# Side-chain substitutions in a minibinder against head decoration protein

This site on head decoration protein mixes exposed aliphatic and aromatic groups with charged side chains and accessible backbone. A binder has to cover the nonpolar surface without burying polar groups that then lack a partner.

Target sequence: MTSITETNNLGDLLKYEASSLYSREQITVAKGQNLKLGTVVGCDKDDVIKVINPTATDGTQTAIGVITSDVNATENTKAVIITRIAMLADHAVVWPGNITEEQKAAAIKQLEGRGIIIRKGV

Starting design, a 66-residue helical minibinder: SKLDQQRVFRLLAKFDEAIRKNVYDFKKVQRIGLILVKEMKKYAHDPEAQEIVQQFEMYVNYLLDN

Modelled complex:
Amino acid sequence: MTSITETNNLGDLLKYEASSLYSREQITVAKGQNLKLGTVVGCDKDDVIKVINPTATDGTQTAIGVITSDVNATENTKAVIITRIAMLADHAVVWPGNITEEQKAAAIKQLEGRGIIIRKGV
Amino acid sequence: SKLDQQRVFRLLAKFDEAIRKNVYDFKKVQRIGLILVKEMKKYAHDPEAQEIVQQFEMYVNYLLDN
């Protein structure tokens, strides 16, 4: 596919960050993942990321950041995540549909430990 | 300059450490962040470095605001 359709942009998600060079990292999205901009992600021990899975035991149960673009990973695909010192808009953060409120609260705390703060609009 | 940005990034790394040591104490983290902003301003002379400091300052100021 040579074209990209964007329904949300990073400006809707990212309110503040210190610097894209500091706050963001390139990382590998696992084959088979279909991630929307703003999706909360975790990674396994090999630094391959997937949508957060709170009941997993492979490392993807722990939130490490959010994806900055839509990714349709037909193969392992490099993408950029926000993983440090950023303030994100709550309405633009994307959660898996089966996440419970308790699991979401735990992931939010994990993100806060990285300096990633999710705020409702003001 | 790259040197200005490297100095600012080093101070951002100190802020990351402050977050890890003081998780959930955002009042203390904000105080440390404001001290670090002041220090960054001593080194951030070019526009790119100044923009980083300005964005970080906004982040720090809103740590307690919703």

Computation, not experiment, supplied every structure and every verdict on whether a substitution strengthened, weakened or maintained binding. Each mutant was built on and compared with the baseline, the best design up to that point.

## Ile19→Ser

Ile19, in the binder's first helix, lay against target Gly113 and Gly115. With serine in its place, predicted affinity fell, and isoleucine was kept. The mutant could not be modelled reliably, so a loss of nonpolar cover over the glycines is only a possible explanation.

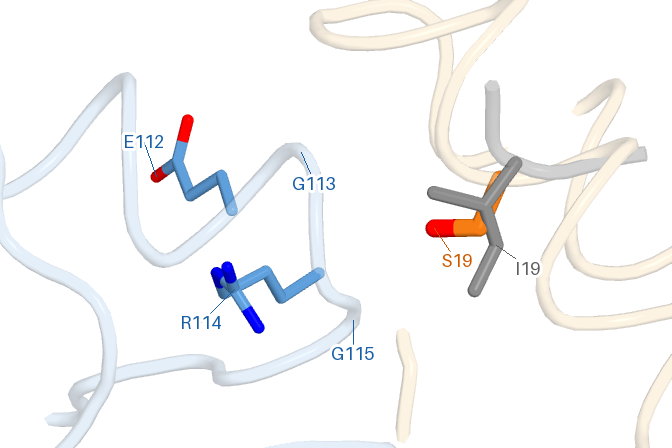
Ile19→Ser near target Glu112, Gly113, Arg114 and Gly115, with the old side chain gray, the new one orange and target residues blue. Only one of the repeated predictions is pictured each time, with dashes for its possible hydrogen bonds; the text goes by what most predictions agree on, which may be fewer bonds.

## Phe15→Ile

Binder Phe15, a turn earlier, touched target Ile85. Substitution with isoleucine was predicted to be deleterious and was not adopted. No dependable structure emerged, but the shorter, branched side chain may not reach Ile85 as the ring did.

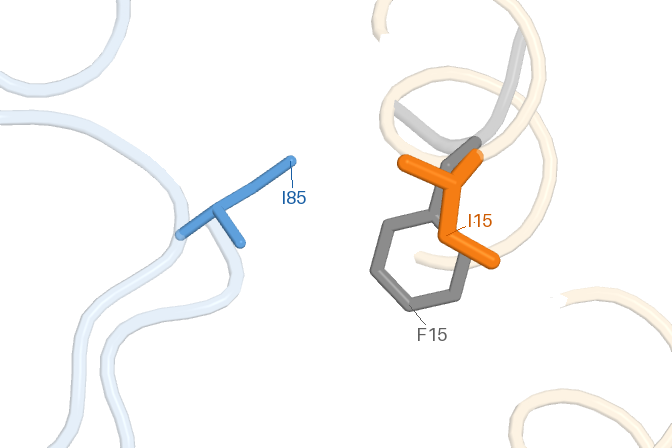
Phe15→Ile beside target Ile85.

## Tyr59→Arg

Tyr59, in the binder's third helix, contacted target Ile85, Ala86, Met87, Gly115 and Ile117 and hydrogen-bonded to the Gly115 backbone. Arginine lowered predicted affinity sharply, leaving the baseline unchanged. The mutant's binding geometry was uncertain, although a charge would probably be costly on this largely nonpolar patch.

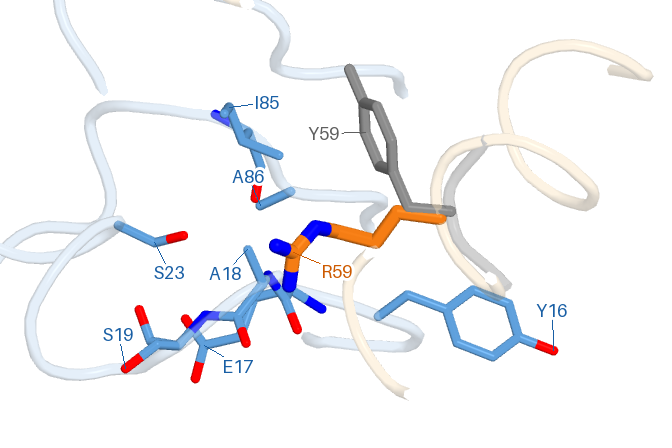
Tyr59→Arg overlaid on the baseline pose, with target residues including Tyr16, Ile85 and Ala86.

## Ala13→Asp

Ala13, in the binder's first helix, met target Tyr22 only through a backbone hydrogen bond. The aspartate mutant was predicted to bind more tightly and became the baseline. Asp13 kept that bond, added packing and a side-chain hydrogen bond to Tyr22, and formed a salt bridge with target Arg84. These gains apparently outweighed binder Asp16 losing its hold on Tyr22.

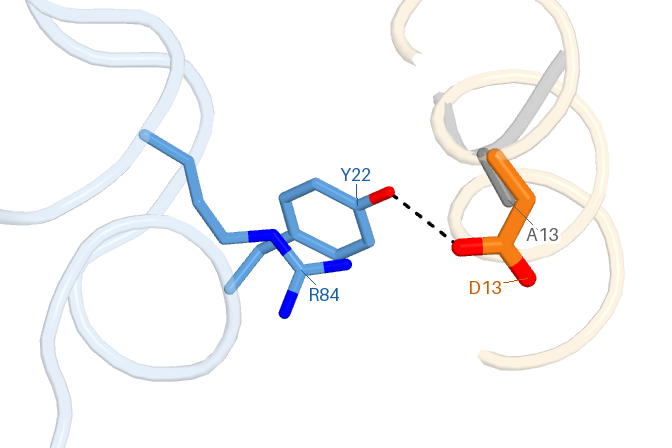
Ala13→Asp with target Tyr22 and Arg84.

## Tyr62→His

In the third helix, binder Tyr62 rested on target Tyr16 and Met87 and made a backbone hydrogen bond to target Arg119. Predicted affinity rose with histidine, which was carried forward. His62 retained the packing and hydrogen-bonded to Tyr16. That new bond plausibly offset the loss of the Arg119 bond and of contacts from binder Tyr59 and Leu63 to target Ile117.

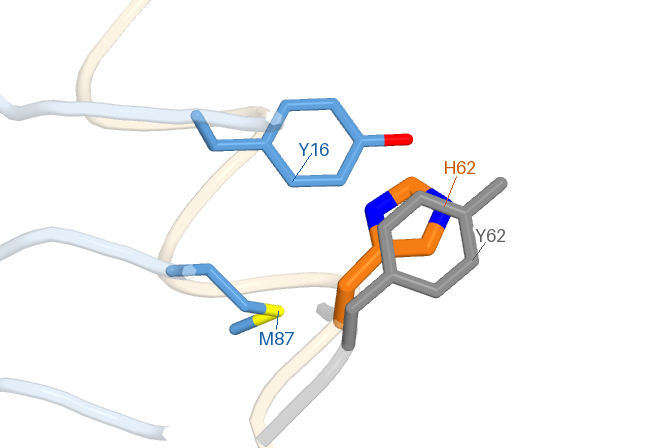
Tyr62→His with target Tyr16 and Met87.

## Phe26→Asn

Phe26, in the binder's second helix, covered target Glu112 and Ile117. The asparagine mutant was predicted to bind more weakly and was set aside. Asn26 merely grazed target Arg119, suggesting that a small amide could not replace the ring's nonpolar surface.

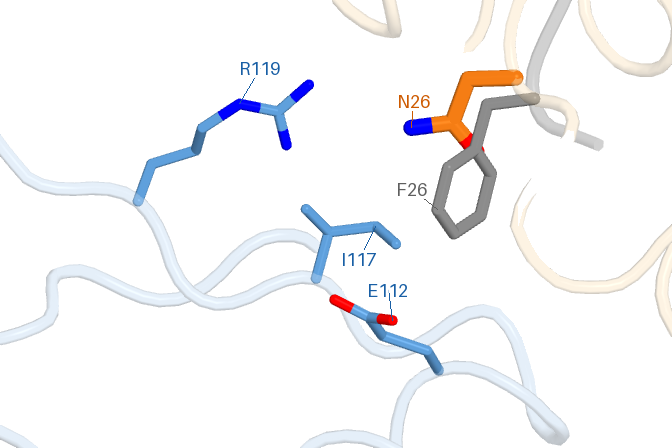
Phe26→Asn near target Glu112, Ile117 and Arg119.

## Tyr59→Leu

Binder Tyr59 now contacted target Tyr16, Ile85, Ala86 and Met87 and still bonded to the Gly115 backbone. Leucine was predicted to be neutral, so tyrosine stayed. Leu59 preserved the packing without the hydrogen bond. New contacts elsewhere, from binder Phe9, Ile52 and Asn66 to target Ser19, Ala18 and Lys120 respectively, may have compensated.

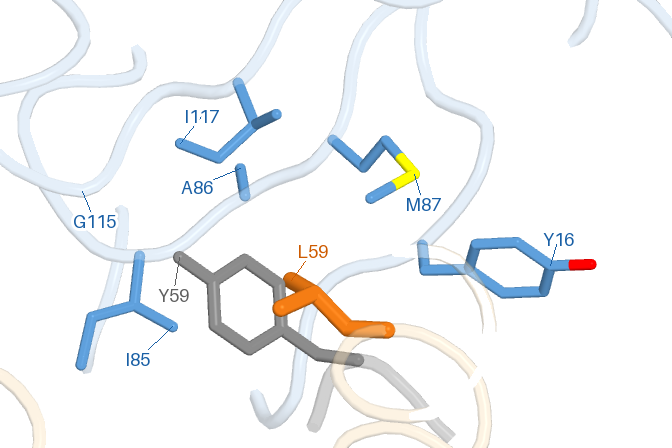
Tyr59→Leu among target Tyr16, Ile85, Ala86, Met87, Gly115 and Ile117.

## Gln55→Gly

Gln55, in the binder's third helix, only brushed target Glu17 and Ala18. Glycine left predicted affinity about the same, and the baseline stood. Gly55 was equally peripheral, which suggests that the glutamine side chain contributed little.

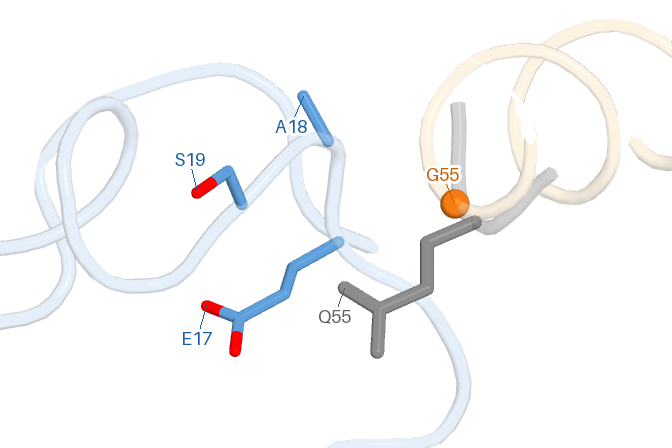
Gln55→Gly near target Glu17, Ala18 and Ser19.

## Phe56→Trp

The next binder residue, Phe56, sat against target Ala18 and Ile85. Predicted affinity fell with tryptophan, and phenylalanine was retained. Trp56 only skimmed target Glu17 and Ala18. The larger ring probably fitted poorly, a cost not recovered by new contacts from binder Ile19 and Val23 to target Ile85 and Gly113, respectively.

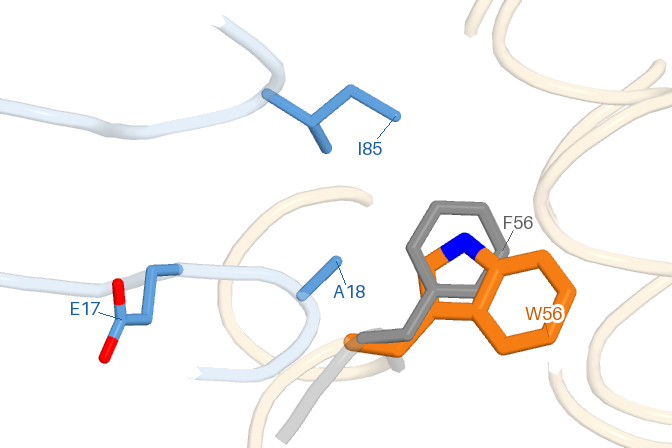
Phe56→Trp with target Glu17, Ala18 and Ile85.

## His62→Ile

Binder His62 lay against target Tyr16 and Met87 and hydrogen-bonded to the former. Isoleucine was predicted to be strongly deleterious and was rejected. Ile62 touched both residues but lacked the bond, while binder Tyr24 and Phe56 also lost contacts. Aliphatic packing alone therefore seemed a poor substitute for a polar ring.

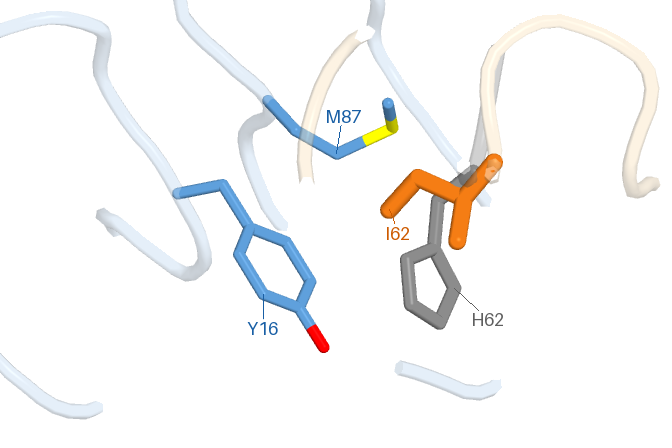
His62→Ile with target Tyr16 and Met87.

## Tyr59→Val

Valine replaced binder Tyr59, which spanned target Tyr16, Ile85, Ala86 and Met87 and reached the Gly115 backbone. This mutant was predicted to bind far more weakly and was dropped. Its placement on the target was unresolved; valine may be too short for the patch, and it suits helices less well than leucine.

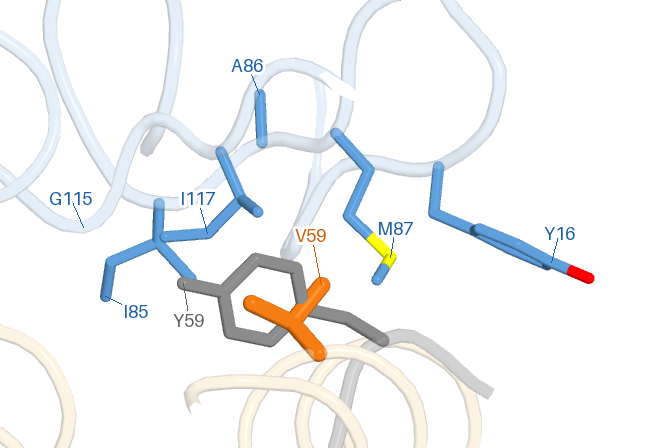
Tyr59→Val among target Tyr16, Ile85, Ala86, Met87, Gly115 and Ile117.

## Tyr24→Pro

Tyr24, in the loop after the binder's first helix, leaned on target Lys109 and Glu112 and hydrogen-bonded to the Lys109 backbone. Proline caused a large fall in predicted affinity and was not kept. No trustworthy model of the complex resulted. Proline may both forfeit those contacts and distort the loop.

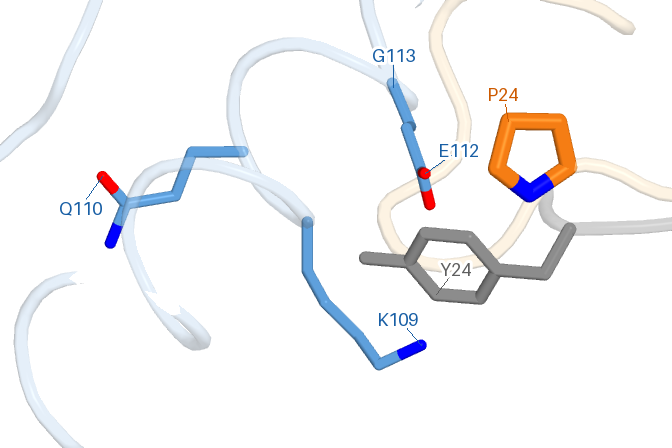
Tyr24→Pro overlaid on the baseline pose, with target Lys109, Gln110, Glu112 and Gly113.

## Leu12→Ile

In the first helix, binder Leu12 touched target Ala18 and Tyr22, with a backbone hydrogen bond to the latter. Its isomer was predicted to be neutral, and leucine remained. Ile12 contacted the same residues, which apparently sufficed even though the bond disappeared and binder Phe56 lost contact with target Ile85.

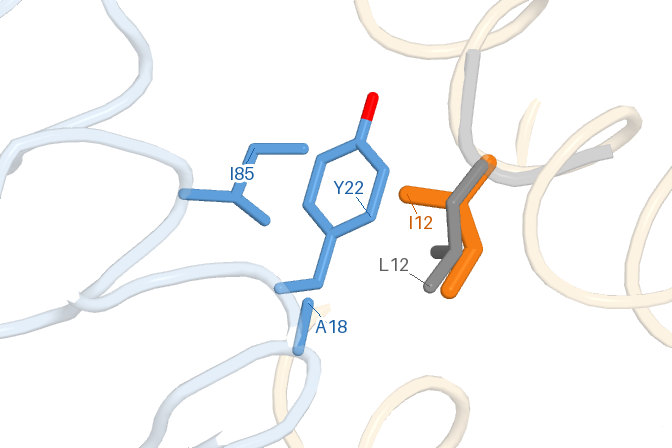
Leu12→Ile near target Ala18, Tyr22 and Ile85.

## Tyr59→Trp

Tryptophan was substituted for binder Tyr59, which covered target Tyr16, Ile85, Ala86 and Met87 and bonded to Gly115. Weaker binding was predicted, so the baseline held. Trp59 gained packing against target Gly115 and Ile117 and a bond to the Ala86 backbone, and binder Leu63 regained Ile117. However, the ring left Tyr16, and binder Tyr24 lost its bond to target Lys109 and its contact with Glu112. These mixed changes do not clearly explain the result.

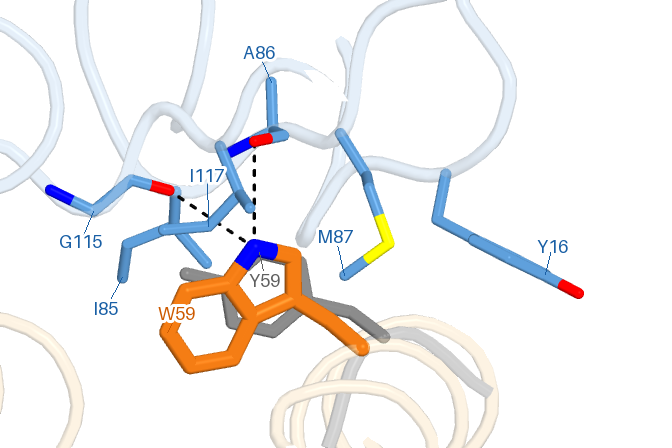
Tyr59→Trp among target Tyr16, Ile85, Ala86, Met87, Gly115 and Ile117.

## Asp16→Val

Asp16, in the binder's first helix, by now made only glancing contact with target Tyr22, Arg84, Ile85 and Arg114. Valine was predicted to be beneficial and entered the baseline. Both Val16 and binder Leu12 settled against Ile85, although binder Tyr24 lost its hydrogen bond to target Lys109. The gain probably came from exchanging a poorly paired carboxylate for a nonpolar group beside Ile85.

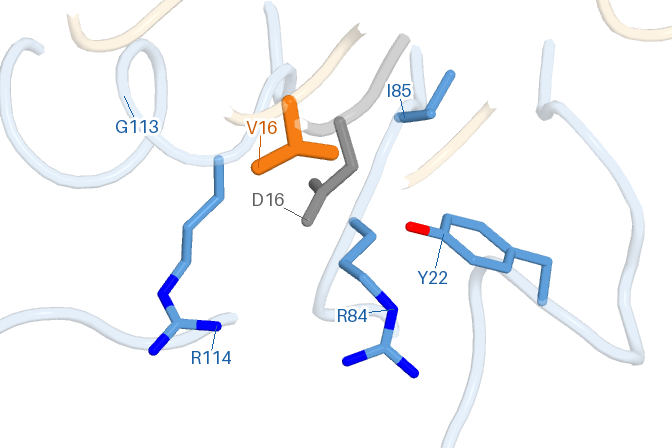
Asp16→Val with target Tyr22, Arg84, Ile85, Gly113 and Arg114.

## Ile19→Ser in the Val16 background

Binder Ile19 still lay over target Gly113 and Gly115 when serine was introduced again. Predicted affinity rose, and the substitution was kept. Ser19 itself hardly met the target, but binder Arg20 formed a backbone-to-backbone hydrogen bond with Gly113, while binder Val16 and Val23 reached target Arg84 and Lys109, respectively. A smaller residue may have let the helix approach more closely. The contrast with the starting design implies a dependence on the intervening substitutions, though none can be singled out.

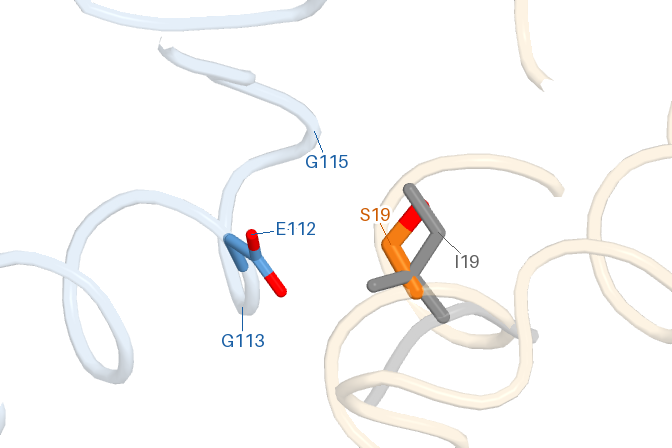
Ile19→Ser near target Glu112, Gly113 and Gly115.

## Tyr59→Leu in the Ser19 background

Leucine again replaced binder Tyr59, whose packing and bond to target Gly115 were unchanged. Here the substitution was predicted to be deleterious and was discarded. Leu59 touched target Tyr16, Glu17, Ile85 and Ala86, and binder Leu63 reached target Ile117. Losing target Met87 as well as the hydrogen bond may explain why leucine fared worse than before.

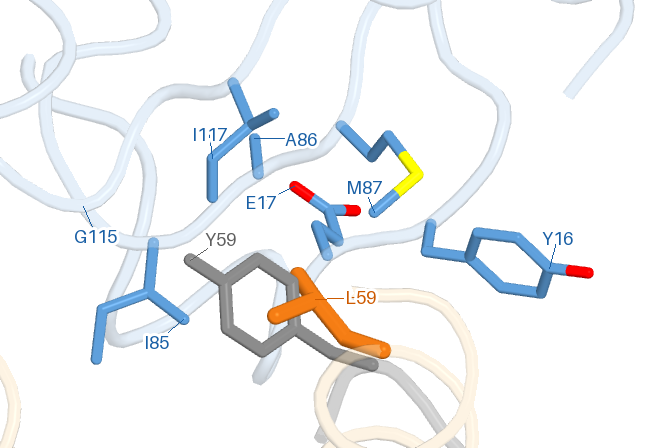
Tyr59→Leu with target residues including Tyr16, Glu17, Ile85, Ala86 and Met87.

## Asn66→Gln

Asn66, at the binder's C terminus, was in marginal contact with target Lys120. Predicted affinity was essentially unchanged with glutamine, so asparagine stayed. Gln66 made no persistent contact, consistent with a position outside the main interface.

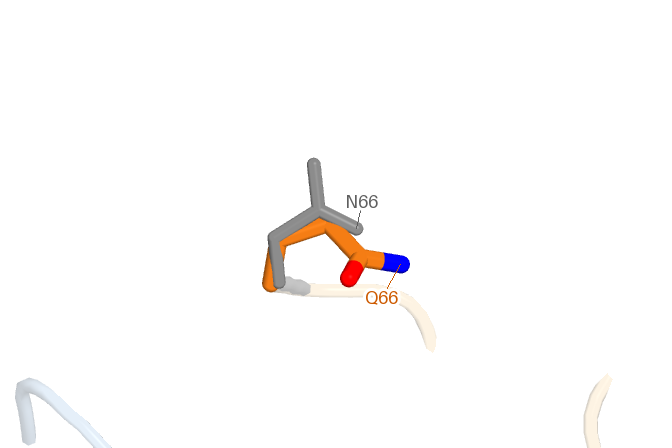
Close-up of Asn66→Gln.

## Ala13→Asp, Asp16→Val, Ile19→Ser and Tyr62→His combined

The best design carried these four substitutions. Its interface was modelled with confidence, and it was predicted to bind far more tightly than the starting design.

Final sequence: SKLDQQRVFRLLDKFVEASRKNVYDFKKVQRIGLILVKEMKKYAHDPEAQEIVQQFEMYVNHLLDN

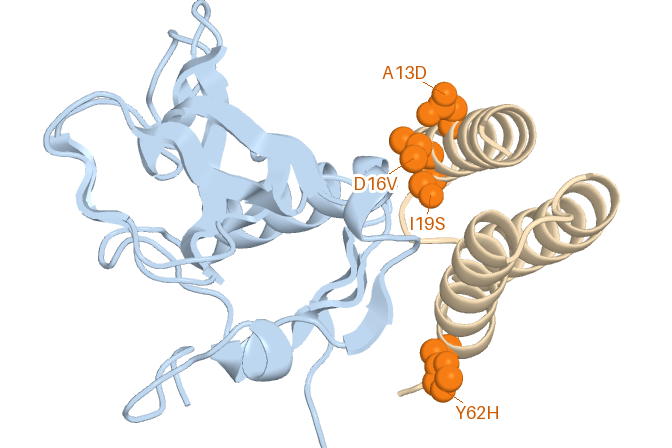
The final complex, with the target pale blue, the binder pale orange and the substituted side chains as orange spheres.

Overall, the predictions favored nonpolar cover of target Ile85 and its surroundings by binder Leu12, Phe15, Val16, Phe56 and Tyr59, with binder Tyr24 and Phe26 extending the interface over target Lys109, Glu112 and Ile117. Polar groups were favored where they had partners: binder Asp13 with target Tyr22, binder His62 with target Tyr16, and binder Tyr59 with the target's Gly115 backbone. A small serine at binder position 19 was preferred only in the later background, while positions 12, 55 and 66 tolerated the changes tried.

On the binder, the predictions argued against charged, short or oversized replacements for Tyr59, a larger ring at 56, a poorly paired acid at 16, proline at 24, and giving up the rings at 15, 26 and 62.